Side-chain replacements in a nanobody modelled against a RelE/ParE family toxin

The surface covered by the starting nanobody was a largely helical face of a bacterial RelE/ParE family toxin, from a type II toxin-antitoxin system, where hydrophobic side chains lay among charged ones. All structures and binding effects described here were computational predictions, with no experimental measurement behind them.

Target sequence: MSYTIVYYSEAVQEEIRALPATLLARYFCLTDRMEEYGANLGYPHTEAFGDGLFELRLKGVEGIARVFYCTLVGKRIVMLHGFVKKSPKTPPKERRIAEARMKEIKNANSR

Starting nanobody sequence: DVQLQASGGGSVQAGGSLRLSCVASQNVFSGVAAGWYRQVPGSQRERVALIVKDDIFYAGSVEGRFTISRDNAKNSIYLQMNNLKPEDSAVYYCRAYYTNPYWGQGTQVTVSS

Residues were numbered sequentially along each chain, not by an antibody scheme. Every replacement was made in the binder, and each candidate was built from and compared with the working design, the best obtained up to that point.

The first candidate combined K53D and Y97W. In CDR2, K53 had hydrogen-bonded to the target backbone at R17 and L19, while Y97 in CDR3 had rested on target F28 and hydrogen-bonded to target D32. If tested, the pair would be expected to fall behind the working design. No reliable pose emerged. Aspartate cannot donate lysine's hydrogen bonds and tryptophan is bulkier than tyrosine, so either could have been responsible.

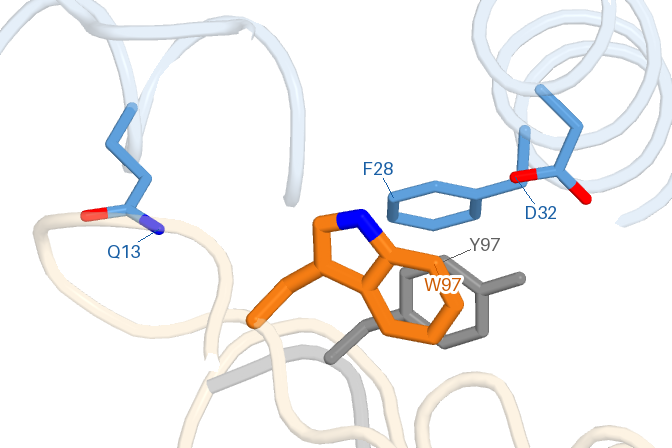
Y97W near target Q13, F28 and D32, with the old side chain gray, the new one orange and target residues blue. Each close-up shows one of several predicted models, with close polar atoms joined by dashes; the text goes by what most predictions agree on, which may be fewer bonds.

Y97F removed only the hydroxyl from the tyrosine that contacted target F28 and D32. The resulting nanobody was predicted to be a looser binder. Its pose was also uncertain, suggesting that the hydrogen bond to D32 helped to hold the starting arrangement.

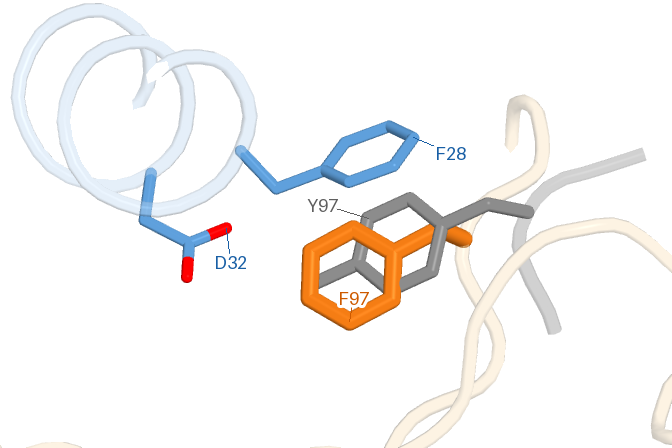
Y97F with target F28 and D32.

D55K reversed the charge of a CDR2 residue that lay against target A21 and near target E62. The computed effect on binding was positive, and this became the working design. Lysine kept the A21 contact without forming a salt bridge, so the gain probably came from relieving repulsion between two acidic groups.

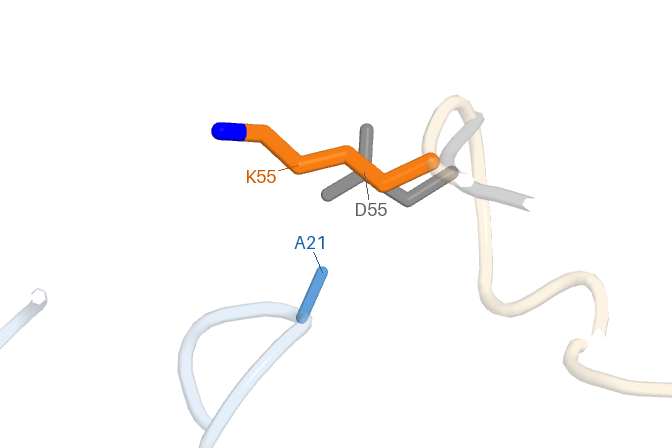
D55K with target A21.

R95Q and Y98G were made together in CDR3, where R95 had formed salt bridges with target D32 and E35, and the backbone of Y98 had hydrogen-bonded to target R17. All told, the variant was predicted to bind much more weakly. It could not be placed with confidence. Lost charge pairing and a more flexible loop were both plausible causes.

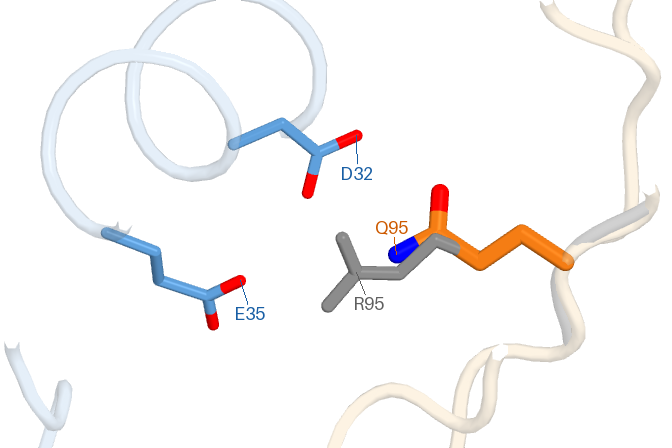
R95Q with target D32 and E35, the variant laid onto the earlier design's pose.

R95I exchanged the same salt-bridging arginine for a branched hydrocarbon. As far as predicted binding went, it was neutral, and the working design kept its arginine. Isoleucine only grazed target D32, which implied that the salt bridges were dispensable, at least with this substitute.

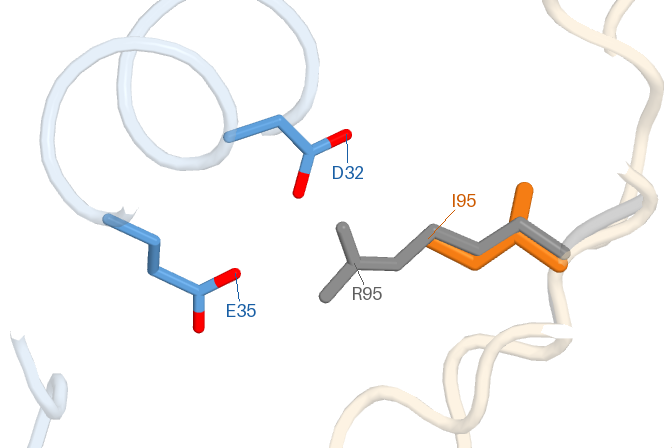
R95I with target D32 and E35.

R95L put leucine in place of that arginine and its bridges to target D32 and E35. It would be expected to trail the working design in a test. Leucine made no persistent target contact, although binder R47 now touched target C29. The contacts did not explain why the two isomers fared differently.

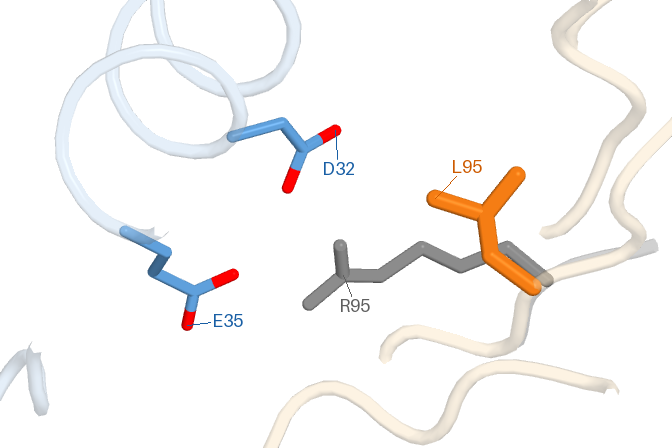
R95L with target D32 and E35.

The next candidate paired V32L in CDR1 with Y97I. Binder V32 had touched target R17 and F28, and Y97 had contacted target F28 and D32. The result was a tighter predicted binder, and both replacements were carried forward. The pose shifted, with binder L32 reaching target Y7, Q13, I16, R17 and F28, and I97 lying against Y7 and F28. Framework R47 formed a salt bridge with target D32, perhaps compensating for the lost tyrosine hydrogen bond. Broader hydrophobic packing probably helped, though the pairing left each replacement's share unknown.

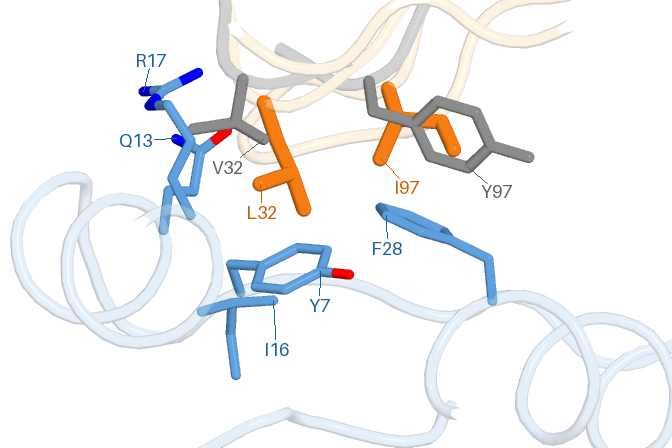
V32L and Y97I with target Y7, Q13, I16, R17 and F28, the old binder laid onto the new pose.

L32I changed only the branching of the leucine that spanned those five target residues. The computed outcome was strongly negative for binding. The pose moved again, and isoleucine retained only target R17 and F28. Branching close to the backbone apparently suited this site less well than leucine's more distant fork.

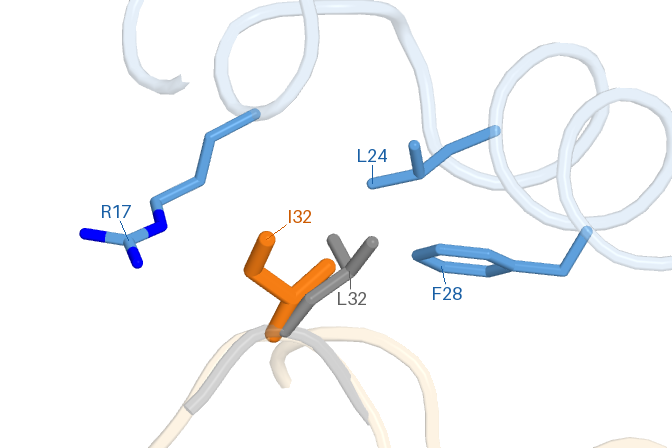
L32I with target R17, L24 and F28, the old binder laid onto the new pose.

A34S and T99L were introduced together. Binder A34 had made no lasting target contact, and T99 in CDR3 had shared a backbone-to-backbone hydrogen bond with Y7, on a target strand. Overall, the variant was predicted to bind more strongly, and it became the working design. L99 kept that bond and added packing against target Y7, S9, E10 and Q13, whereas S34 still had no steady partner. Leucine was thus the likelier contributor, although it was not isolated.

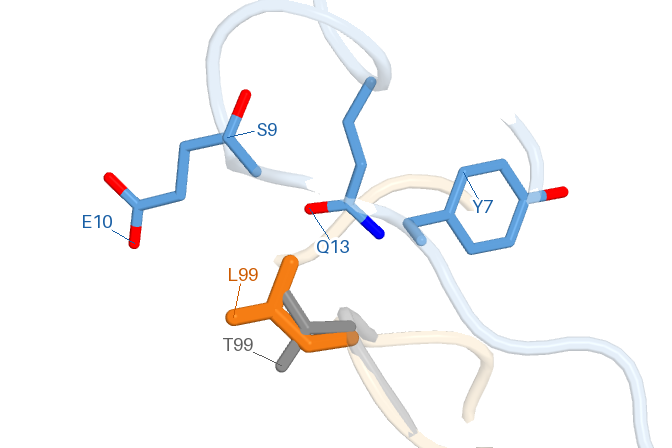
T99L with target Y7, S9, E10 and Q13.

N100V altered the adjacent CDR3 residue, which had only brushed target V6. For predicted binding it was highly beneficial, and it was retained. Valine packed against V6, while the binder gained backbone hydrogen bonds from S30 to target R17 and from L99 to target Q13. Some contacts were lost, including the bridge from R95 to target D32. A nonpolar side chain that favors extended backbone probably suited the target strand better than an amide did.

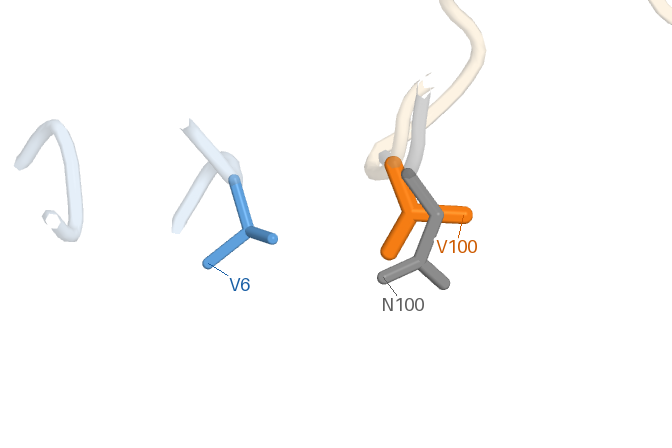
N100V with target V6.

V52Y and K55R both lay in CDR2, where V52 had contacted target R17, L24 and F28, and K55 had touched target A21. If tested, this candidate would be expected to finish far behind the working design. Y52 contacted target L24, A25 and F28, and R55 stayed on A21, but binder L32 lost target Q13 and binder F57 lost A21. The large ring may have displaced the loops, though arginine could not be excluded as a cause.

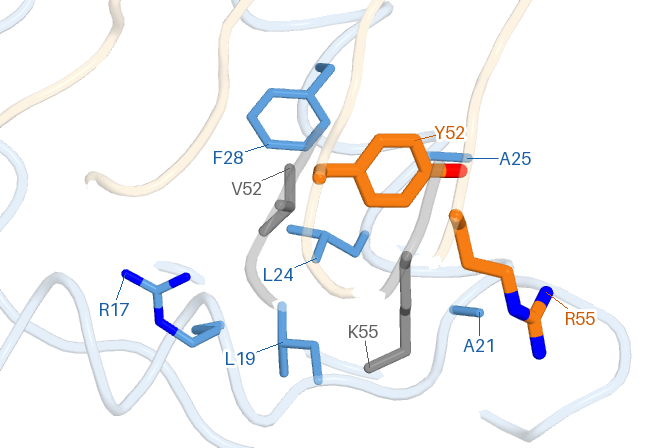
V52Y and K55R with target R17, L19, A21, L24, A25 and F28.

I97F restored an aromatic ring where isoleucine had been resting on target Y7. This produced a looser binder in the model. F97 lay on target F28 instead and made a backbone hydrogen bond to Q13, while binder Y98 and L99 lost hydrogen bonds to target E10 and Q13, respectively. The ring probably disturbed the seating of CDR3.

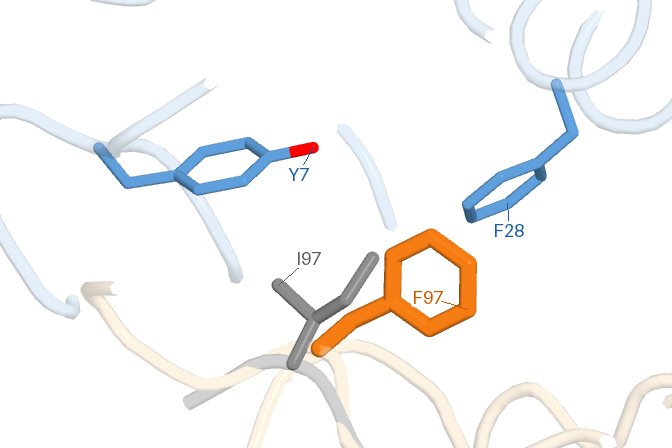
I97F with target Y7 and F28.

Y98K replaced a tyrosine that both packed against and hydrogen-bonded to target E10. Relative to the working design, the computed effect on binding was negative. Despite its complementary charge, lysine formed no salt bridge with E10 and made only a backbone hydrogen bond to target Q13. The ring and hydroxyl seemed to offer more than a flexible charge.

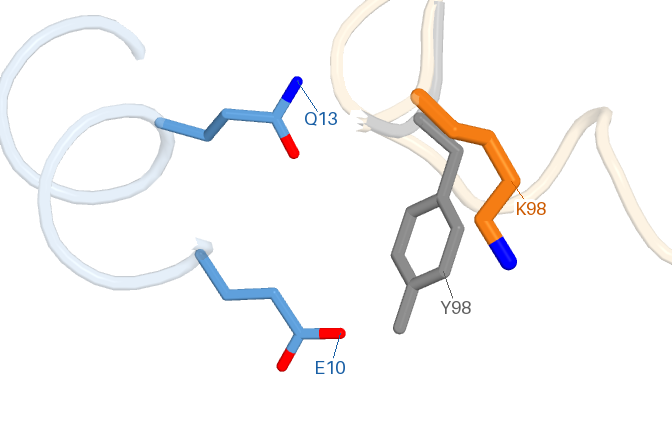
Y98K with target E10 and Q13.

L32I was then combined with I97M. Binder L32 had contacted target Y7, Q13, I16, R17 and F28, and I97 had contacted Y7. Taken together, the replacements were predicted to weaken binding greatly. Both new residues kept the same partners, although framework contacts with target D32 and E36 were lost. The local contacts did not explain the decline, but it agreed with the earlier result for L32I alone.

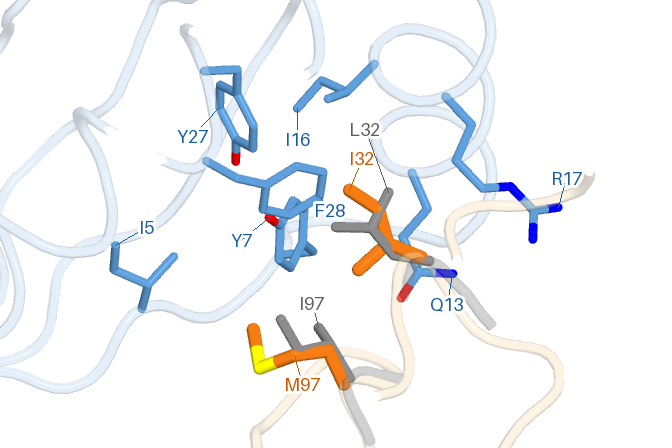
L32I and I97M with target I5, Y7, Q13, I16, R17, Y27 and F28.

L32V and L99D changed two leucines, the first spanning target Y7, Q13, I16, R17 and F28, the second bonded to the Y7 backbone and lying on S9, E10 and Q13. In terms of modelled binding, the pair was severely detrimental. The pose shifted, V32 kept only target R17 and F28, and D99 merely skimmed Q13 and R17, losing the bond to Y7. Reduced packing and an acidic group near target E10 could each have contributed.

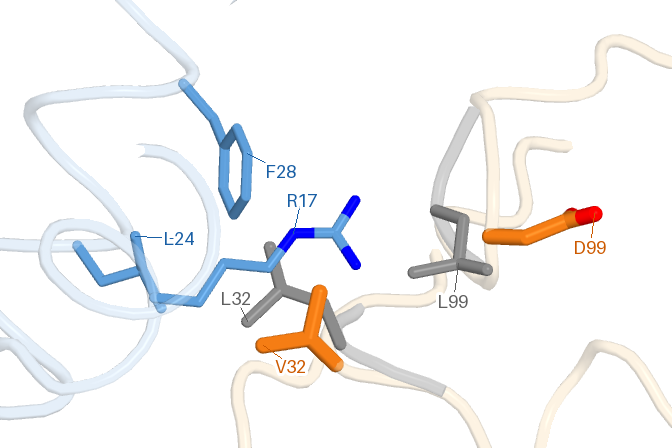
L32V and L99D with target R17, L24 and F28, the old binder laid onto the new pose.

G31K and P101G replaced a CDR1 glycine whose backbone hydrogen-bonded to target R17 and a CDR3 proline that rested on target T4. The candidate would be expected to place behind the working design if tested. K31 preserved the hydrogen bond, but G101 lost T4 and scarcely reached target I5. Removing the rigid proline may have loosened CDR3, or lysine may have been unfavorable beside R17.

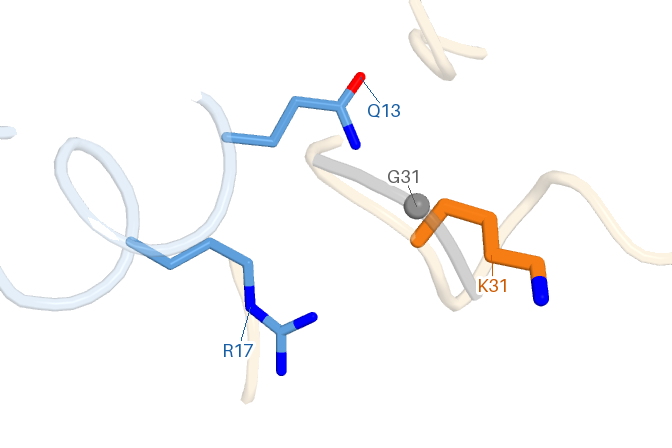
G31K with target Q13 and R17.

S30Q lengthened a CDR1 residue that hydrogen-bonded to target R17 through its backbone. The nanobody was predicted to bind about as tightly as the working design, which kept serine. Glutamine made the same bond, consistent with a contact that depended little on the side chain.

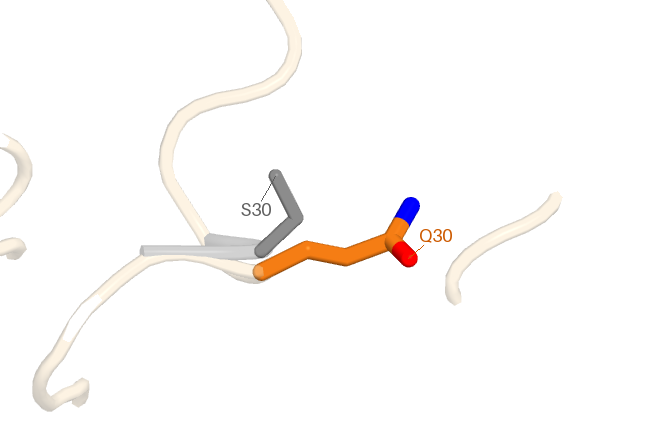
S30Q, with no target residue close enough to be drawn.

L99V shortened the leucine that lay on target S9, E10 and Q13 and shared a backbone bond with Y7. The computed consequence for binding was strongly negative. Valine kept that bond and packed against target Y7, S9 and E10, but lost Q13. Like the original threonine, it branches near the backbone and probably lacked leucine's reach.

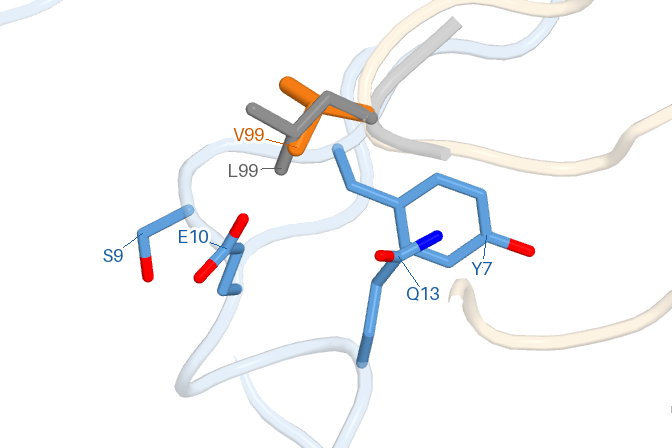
L99V with target Y7, S9, E10 and Q13.

G31W and R95H replaced the glycine bonded to target R17 and the arginine that still formed a salt bridge with target E35. All told, the variant was predicted to bind far more weakly. No dependable pose was obtained, so crowding by tryptophan could not be distinguished from an effect of histidine.

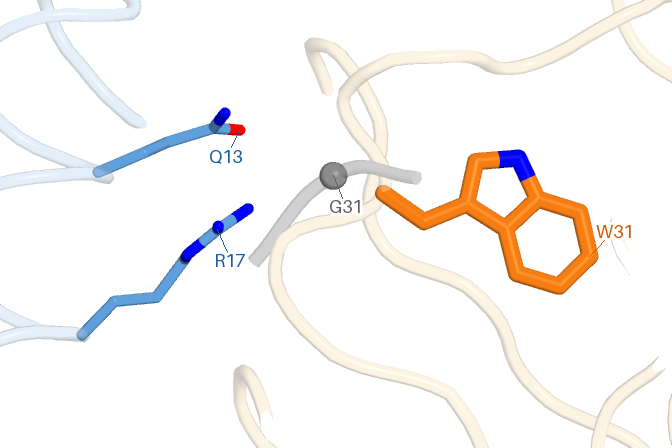
G31W with target Q13 and R17, the variant laid onto the earlier design's pose.

The best design overall therefore carried V32L, A34S, D55K, Y97I, T99L and N100V. Its interface was modelled with confidence, and its predicted binding was far stronger than that of the starting nanobody.

Final nanobody sequence: DVQLQASGGGSVQAGGSLRLSCVASQNVFSGLASGWYRQVPGSQRERVALIVKDKIFYAGSVEGRFTISRDNAKNSIYLQMNNLKPEDSAVYYCRAIYLVPYWGQGTQVTVSS

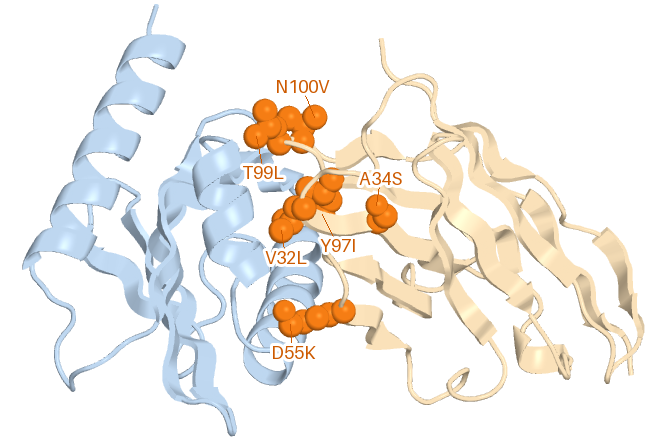
The whole final complex, with the target pale blue, the binder pale orange and the side chains that differ from the start shown as orange spheres.

The predictions favored a binder that joined the target's helical face to the neighboring strand through well-fitted aliphatic side chains. These were leucine at binder position 32, between target Y7 and F28, leucine at 99, reaching target Q13, and valine at 100, against target V6. In that pose they also preferred isoleucine to phenylalanine at 97 and tyrosine to lysine at 98, beside target E10. Lysine was favored over aspartate at 55, near the target's acidic E62. Binder position 30 tolerated glutamine, and 95 tolerated isoleucine but not leucine in the earlier pose.

The clearest replacements to avoid, by these predictions, were isoleucine at binder position 32 and valine at 99, both branched near the backbone. Larger residues at 31 or 52, aspartate at 53 or 99, and glycine at 98 or 101 were also disfavored, but only within pairs, so their individual costs remained uncertain.